Side-chain changes in a minibinder designed against thioredoxin-dependent peroxiredoxin

The target was thioredoxin-dependent peroxiredoxin, with the sequence: MDLKIGDPAPDFSLQDETGKLRQLSKFKGKKVALYFYPKDNTRGCTSQACSFRDGYQQLQENGITVLGISYDSPESHRQFKEKHHLPFTLLSAEDKQVAKTYGAYGGLLWFLMPKRYTYLIDENGIVIEILKKVNVDRQAEEVLGVFKKNDSE

The starting minibinder had the sequence: GVDLSLLSPKRARAFKKELDKEMERFVFEEDRLVKAGDEKGEARAEIEFFIIYMQLVDRFFNQ

Predicted structure:
């Protein structure tokens, strides 16, 4: 299952940190940075989330919505958001199916955590970039750069 | 995965606490190895953590 640049982003419905279902296709019309991460409250995942938080205003000004996905529960996400003042939505993929569909799944530890992959999705729901080796400290800058380059081309 | 309902609430909390601690250690190490481009180290760390996970499961579910 090899999701590729140019493919439609597979749709899903997942619970956010408040327990509300959020469907990916409802974000059409907006650019989406969909990032999978291993686990709430780890140092790398905290750095990644804080990078998105710190760059959030600039991302919003460029029409970019951030969605984070991990196997953690909605309650864990709520606490993680509160602790670090994260302004974007965190989605719970406890059954792991969305990670499998996107290919953020595999290896010996597939049942414990997703891969740290980021999928950049344009306003039409099309994948324009897949980041498999992300810089957790500068992820917002990375994402913004890709979308700005895509817009100028 | 494991069935936490096989454990008392106290043991289930203890198992989750220890698993979370080991997962945090692994994620930190993996992130460092990825940043360094050390693919052999990544594979090794994954195997080592899987062994630690199986030892943790054995300790809580079979002892």
């Amino acid at each position: 299952m090899d999701l590729k640049i140019g493919d439609p982003a597979p749709d899903f419905s997942l619970q956010d940190e408040t327990g509300k279902l959020r469907q990916l296709s409802k974000f059409k019309g907006k650019k989406v940075a969909l990032y999978f991460y291993p686990k709430d409250n780890t140092r790398g995942c905290t750095s990644q989330a804080c990078s998105f938080r710190d760059g959030y205003q600039q991302l919003q000004e460029n029409g970019i919505t951030v969605l984070g996905i991990s196997y953690d529960s909605p309650e864990s996400h709520r606490q993680f958001k509160e602790k670090h003042h994260l302004p974007f939505t965190l989605l719970s993929a406890e059954d792991k199916q969305v990670a499998k569909t996107y290919g953020a799944y595999g290896g010996l530890l597939w049942f414990l955590m997703p891969k740290r992959y980021t999928y950049l999705i344009d306003e039409n729901g099309i994948v324009i970039e897949i980041l498999k080796k992300v810089n957790v400290d500068r992820q917002a800058e990375e994402v913004l750069g890709v979308f700005k380059k895509n817009d100028s081309e | 995965g494991v069935d936490l309902s096989l454990l008392s609430p106290k043991r289930a909390r203890a198992f989750k606490k220890e698993l979370d601690k080991e997962m945090e250690r692994f994620v930190f190490e993996e992130d460092r190895l990825v940043k360094a481009g050390d693919e052999k180290g990544e594979a090794r760390a994954e195997i080592e953590f899987f062994i630690i996970y199986m030892q943790l499961v054995d300790r809580f579910f079979n002892q």

All structures and binding effects described here were computed rather than measured, and the predictions may be mistaken.

The first round introduced Glu39Asp in the binder's second helix, and predicted binding stayed put. Glu39 had only grazed the target's Lys133, whereas the shorter aspartate formed a salt bridge with it. Another appeared between binder Glu46 and target Lys115. Ion pairs exposed to water often yield little net energy, which may explain why these brought no benefit. The mutation was not kept.

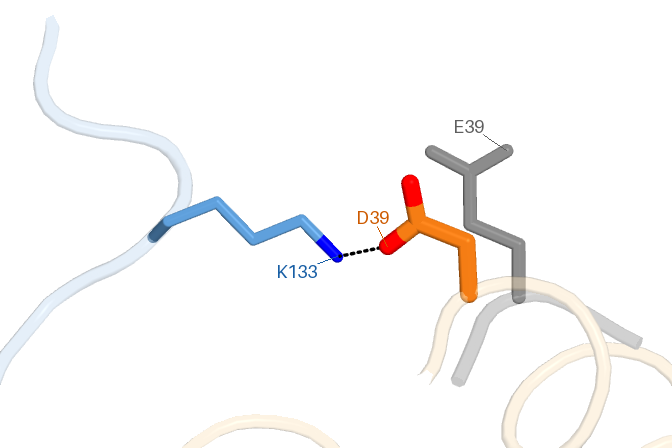
Glu39Asp beside target Lys133, with the old side chain in gray, the new one in orange and target residues in blue. Throughout, dashed lines are the polar contacts of just the one model drawn; only those that persist from model to model count as bonds in the text.

In the second round, the modeled complex suggested that Glu46Ile, also in the second helix, loosened binding relative to the best design so far. Glu46 had lain against Leu108 and Leu109 in a target loop and hydrogen-bonded to the backbone of Leu108. Isoleucine cannot make that bond with its side chain, but it could not be placed reliably in the model, so the cause remained uncertain. Glutamate was retained.

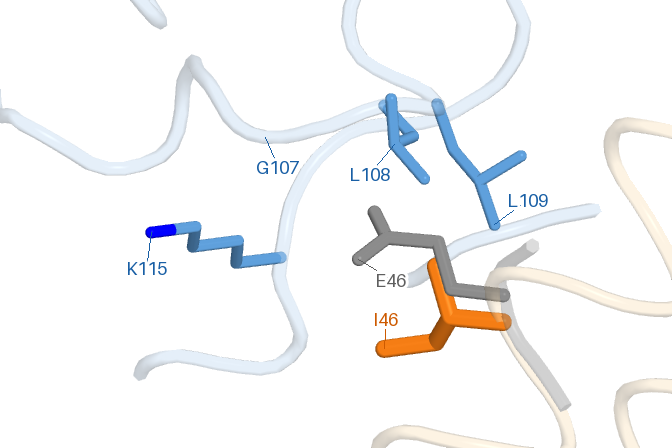
Glu46Ile with target Gly107, Leu108, Leu109 and Lys115.

The Glu46Tyr variant of the third round was predicted to bind less tightly than the best design so far. Tyrosine hydrogen-bonded to the target backbone from Gly106 through Leu109 and rested on Gly107 and Leu109. Nearby, binder Phe49 gained contact with target Met113, while binder Phe50 lost target Phe111. The bulky, uncharged ring may have disturbed the surrounding fit more than its hydrogen bonds could repay, and it was discarded.

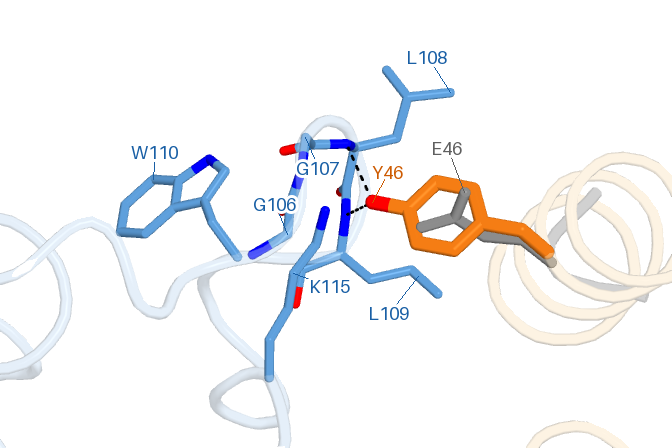
Glu46Tyr with the target stretch from Gly106 to Trp110, and Lys115.

Computed affinity after Phe26His, in the fourth round, stood level with that of the best design so far. Both rings packed from the first helix onto the target's Leu109 and Met113, suggesting that a flat side chain could cover this patch even when more polar. Phenylalanine remained.

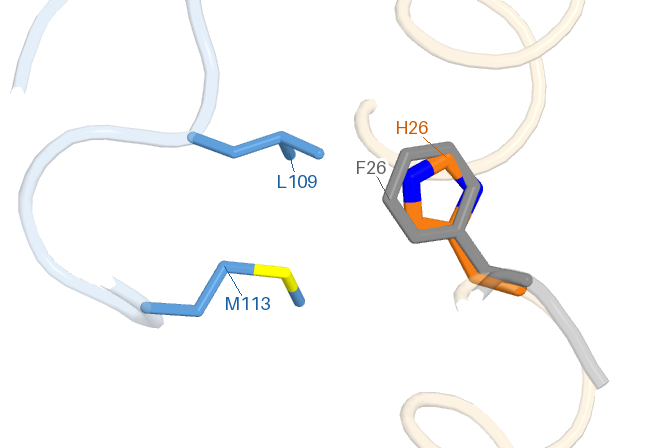
Phe26His against target Leu109 and Met113.

There was reason to expect that Ile47Arg, in the fifth round, made binding neither stronger nor weaker. Arginine preserved this second-helix position's contact with the target's Leu108, probably through the hydrocarbon part of its side chain. Binder Val34 also came to rest on target Lys133, without evident benefit. The mutation was set aside.

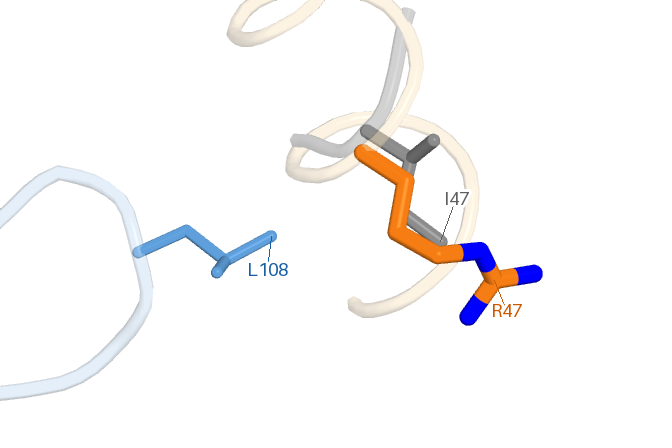
Ile47Arg next to target Leu108.

In the Ile47Phe variant of the sixth round, predicted recognition of the target equaled that of the best design so far. The ring met the target's Leu108, as isoleucine had. Since branched, charged and aromatic residues all served alike, the position probably lay at a permissive edge of the interface. Isoleucine stayed.

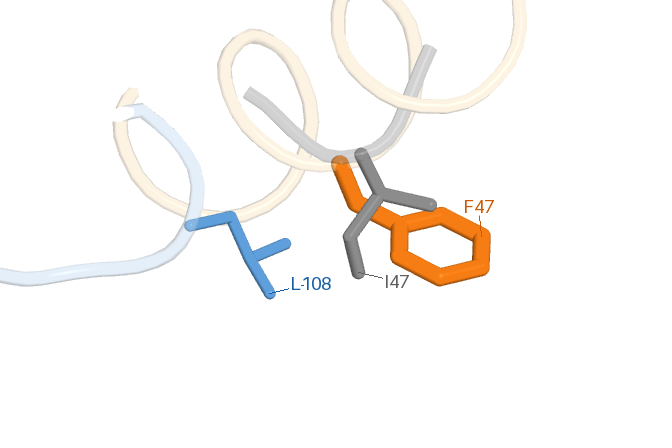
Ile47Phe next to target Leu108.

With Glu42Asp, in the seventh round, predicted binding went down. Glu42, in the second helix, had only brushed the target's Lys133, and aspartate held no persistent contact with the target. Shortening the side chain may have withdrawn a useful negative charge or destabilized the helix, but so faint a contact did not explain the loss by itself. The mutation was rejected.

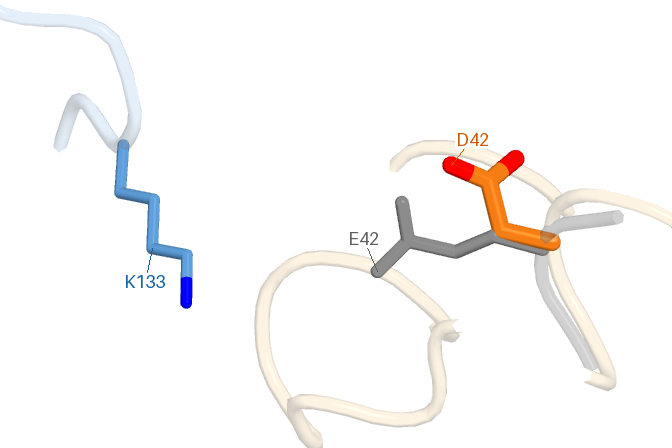
Glu42Asp near target Lys133.

The model from the eighth round suggested that Asp20Thr, in the first helix, left binding unchanged. Threonine still leaned on the target's Lys39 but gave up the salt bridge that aspartate had made with it, while binder Glu46 again paired with target Lys115. Either the lost bridge was worth little or the new one offset it. Asp20 was retained.

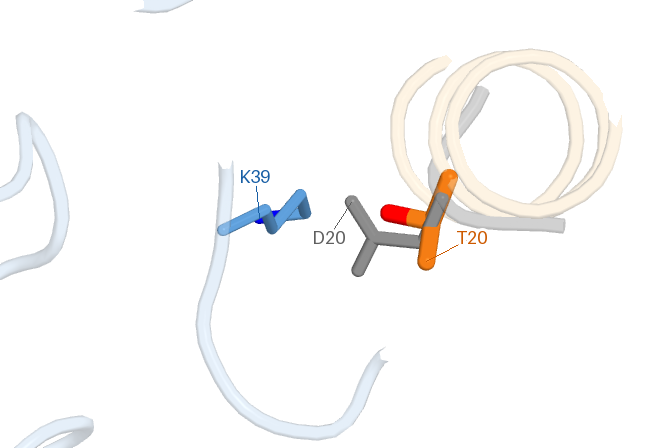
Asp20Thr beside target Lys39.

The ninth round made Glu24Asp in the first helix, and this variant was predicted to bind more tightly than the best design so far. Glutamate had packed only on the target's Thr42. Aspartate kept that contact and also engaged the adjacent Arg43, in a target helix, through packing, a salt bridge and a hydrogen bond to its backbone. The shorter side chain apparently placed its carboxylate where it could satisfy both backbone and charge.

Elsewhere, binder Asp20 stopped packing on target Lys39, though their salt bridge survived. Binder Val34 met target Lys133 and binder Glu46 paired with target Lys115, but both contacts had appeared before without benefit, making Arg43 the likelier source of the gain. Glu24Asp was carried forward.

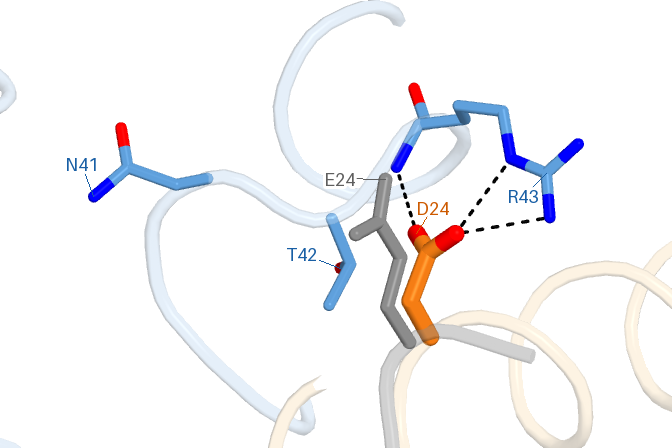
Glu24Asp with target Asn41, Thr42 and Arg43.

After Lys16Glu, in the tenth round, predicted affinity remained level with that of the best design so far. Neither residue at this first-helix position made lasting contact with the target, which was consistent with the charge reversal having no apparent effect. It was not adopted.

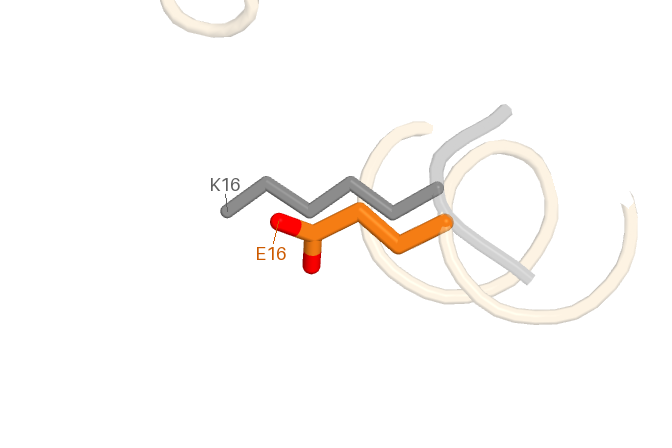
Lys16Glu, with no target residue close enough to be drawn.

Asp24Ser, in the eleventh round, was expected to make binding weaker. Serine only skimmed the target's Lys39 and Thr42 and lost all of aspartate's interactions with Arg43. Binder Asp20 regained its packing on Lys39, but this did not compensate. Taken with the result for glutamate, this implied that position 24 needed both a negative charge and a short reach. Aspartate was kept.

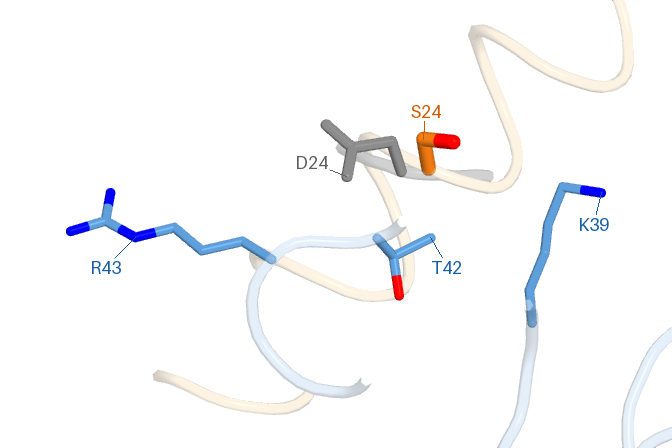
Asp24Ser with target Lys39, Thr42 and Arg43.

In the twelfth round, the Asp20Glu variant was predicted to recognize the target as well as the best design so far. The longer acid lost the salt bridge to the target's Lys39 and made only marginal contact. Since threonine had also dispensed with this bridge at no evident cost, it probably contributed little. Asp20 again remained.

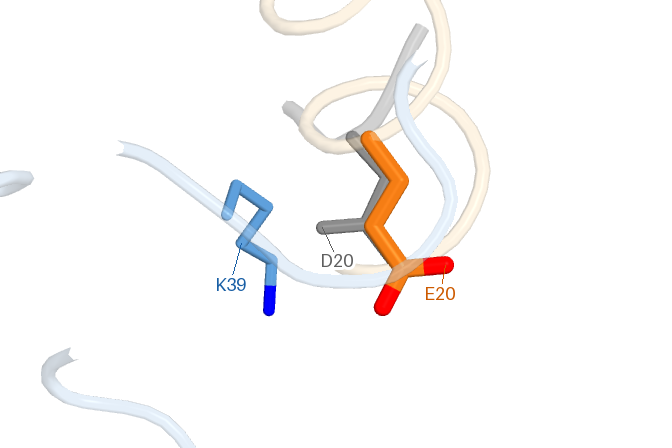
Asp20Glu beside target Lys39.

Predicted binding fell sharply with Glu46Leu in the thirteenth round. Leucine still packed on the target's Leu108 and Leu109, but could make neither the backbone hydrogen bond to Leu108 nor the salt bridge to Lys115. Binder Ile47 also lost target Leu108, and binder Phe50 lost target Leu109. Together with the isoleucine and tyrosine results, this suggested that a slender, charged hydrogen-bond acceptor seated the loop for the neighboring hydrophobic residues. Glu46 was preserved.

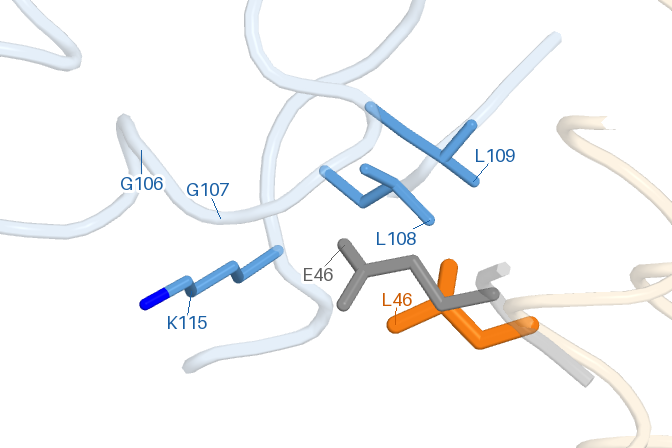
Glu46Leu with the target stretch from Gly106 to Leu109, and Lys115.

In the fourteenth round, the modeled complex indicated that Lys35Leu, in the first helix, tightened binding relative to the best design so far. Lysine had made only glancing contact with the target's Asn135 and Asp137, whereas leucine packed against Asn135 in its loop. A compact nonpolar side chain may have settled there more readily than a flexible, well-hydrated lysine. The mutation joined Glu24Asp in the design.

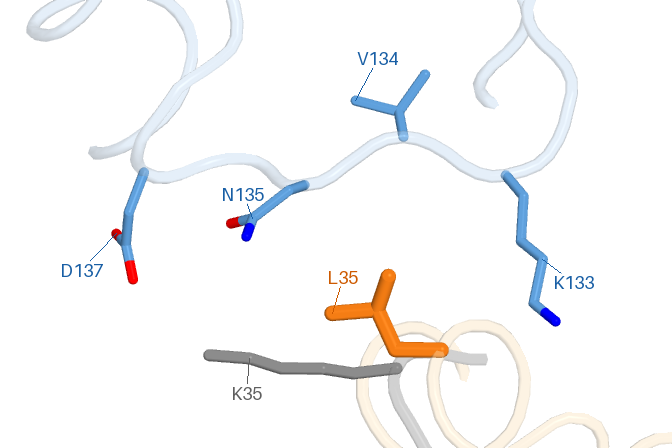
Lys35Leu with target Lys133, Val134, Asn135 and Asp137.

The Phe49Asn variant of the fifteenth round was computed to bind less tightly than the best design so far. From the second helix, Phe49 had covered the target's Leu109 and Leu112, while the small, polar asparagine scarcely reached Leu109. The interface shifted as well: binder Met23, Val27 and Tyr53 gained target Leu112, Thr42 and Leu109, respectively, while binder Leu35 and Glu46 lost their packing on target Asn135 and Leu109. These adjustments apparently could not replace a large hydrophobic ring over the leucines, and phenylalanine was retained.

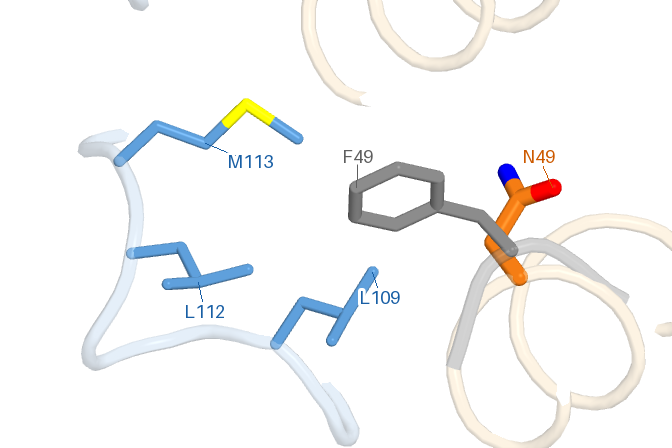
Phe49Asn with target Leu109, Leu112 and Met113.

Modeled affinity after Phe28Tyr, in the sixteenth round, matched that of the best design so far. Both rings lay against the target's Arg43 from the first helix, an arrangement well suited to arginine's flat, charged end. The added hydroxyl found no new partner, and the mutation was dropped.

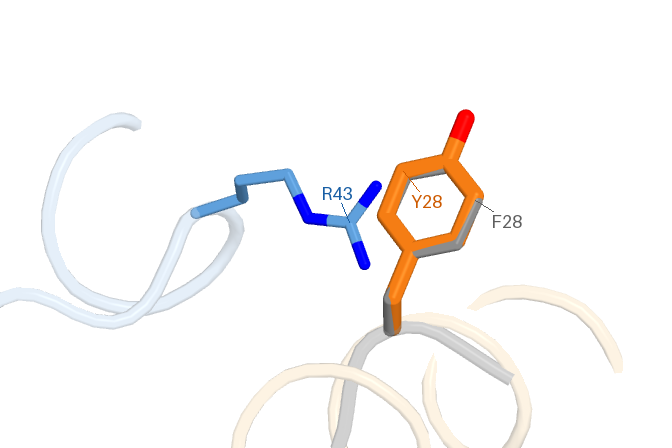
Phe28Tyr against target Arg43.

In the seventeenth round, there was reason to expect that Val27Ile, in the first helix, made binding stronger. Valine had packed on the target's Pro38 and Met113. Isoleucine held both and also reached Thr42, a contact that valine had made in the starting design but no longer made in the best design so far. The extra carbon presumably filled the space between these loop residues more completely. The mutation was carried forward.

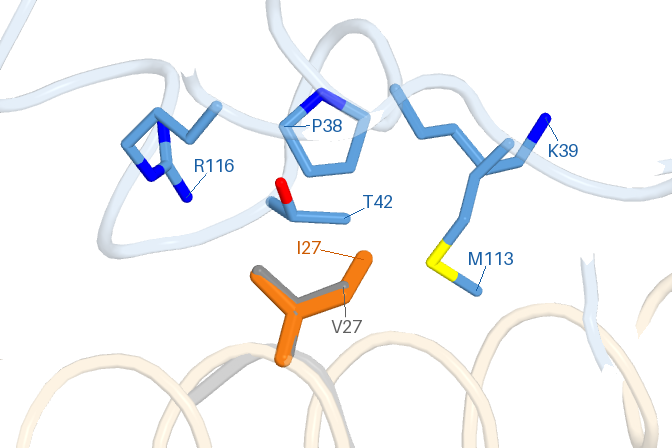
Val27Ile with target Pro38, Lys39, Thr42, Met113 and Arg116.

In the Lys21Ala variant of the eighteenth round, predicted recognition was equal to that of the best design so far. Neither lysine nor alanine at this first-helix position touched the target consistently, so trimming the side chain removed no evident interaction. Lysine was left in place.

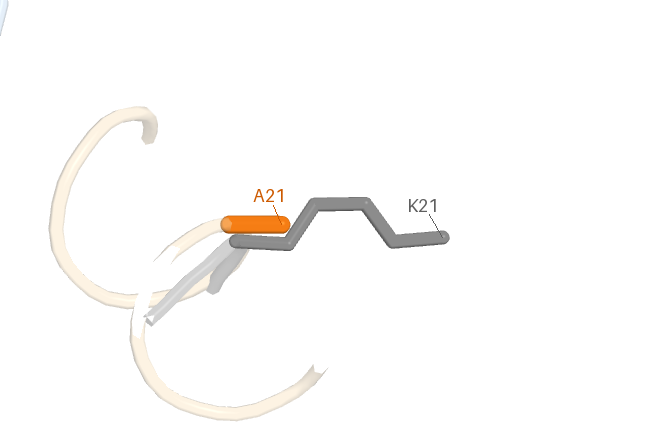
Lys21Ala, with no target residue near enough to be shown.

With Phe28His, in the nineteenth round, predicted binding held steady. Histidine packed on the target's Arg43 as phenylalanine and tyrosine had, suggesting that the size and polarity of the ring mattered little. Phe28 was retained.

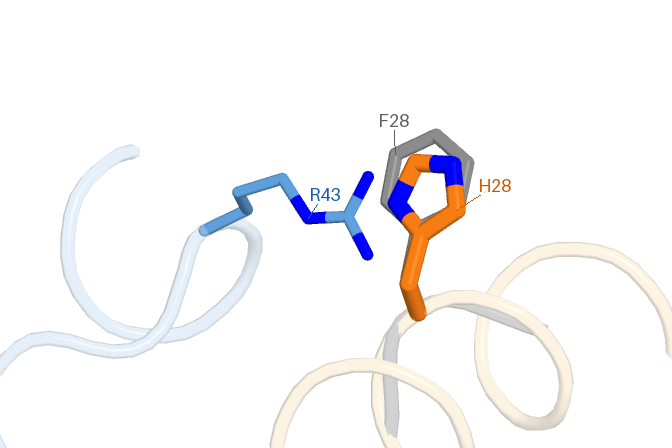
Phe28His against target Arg43.

The best design overall combined Glu24Asp, Lys35Leu and Val27Ile. It was predicted to bind far better than the starting design, with a confidently modeled interface, and its sequence was: GVDLSLLSPKRARAFKKELDKEMDRFIFEEDRLVLAGDEKGEARAEIEFFIIYMQLVDRFFNQ

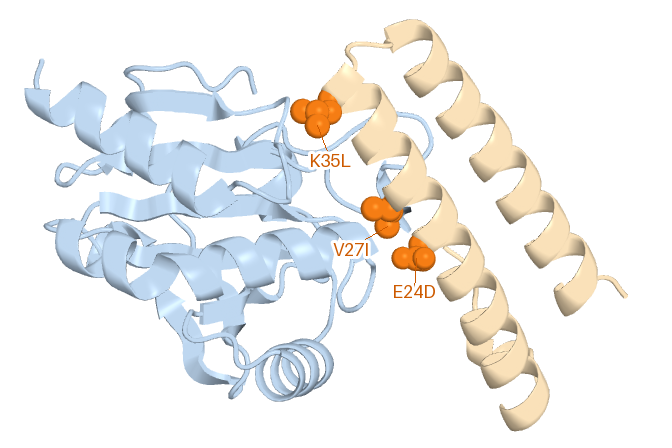
The final complex, with the target in pale blue, the binder in pale orange and the side chains that differ from the start as orange spheres.

Against this target, the predictions favored hydrophobic coverage of Leu108, Leu109, Phe111, Leu112 and Met113, supported by precisely placed acids. On the binder, they favored a short aspartate at position 24 for the target's Arg43, and glutamate at 46 for the target's Leu108 backbone and Lys115. They also favored isoleucine at 27 among target Pro38, Thr42 and Met113, leucine at 35 against target Asn135, and a large hydrophobic ring at 49. Binder Phe50 and Tyr53 extended the hydrophobic coverage, Met23 lay on target Lys39 and Asp31 paired with target Arg116, although none of these was varied.

Binder positions 26 and 28 accepted the other rings tried, and positions 16, 20, 21, 39 and 47 tolerated their substitutions. The predictions argued against replacing Glu46 with an aliphatic or bulky aromatic residue, lengthening Asp24 or removing its charge, shortening Glu42, and placing a small polar residue at 49. Additional salt bridges or hydrogen bonds did not in themselves improve predicted binding, which appeared to depend more on how closely each side chain fitted its site.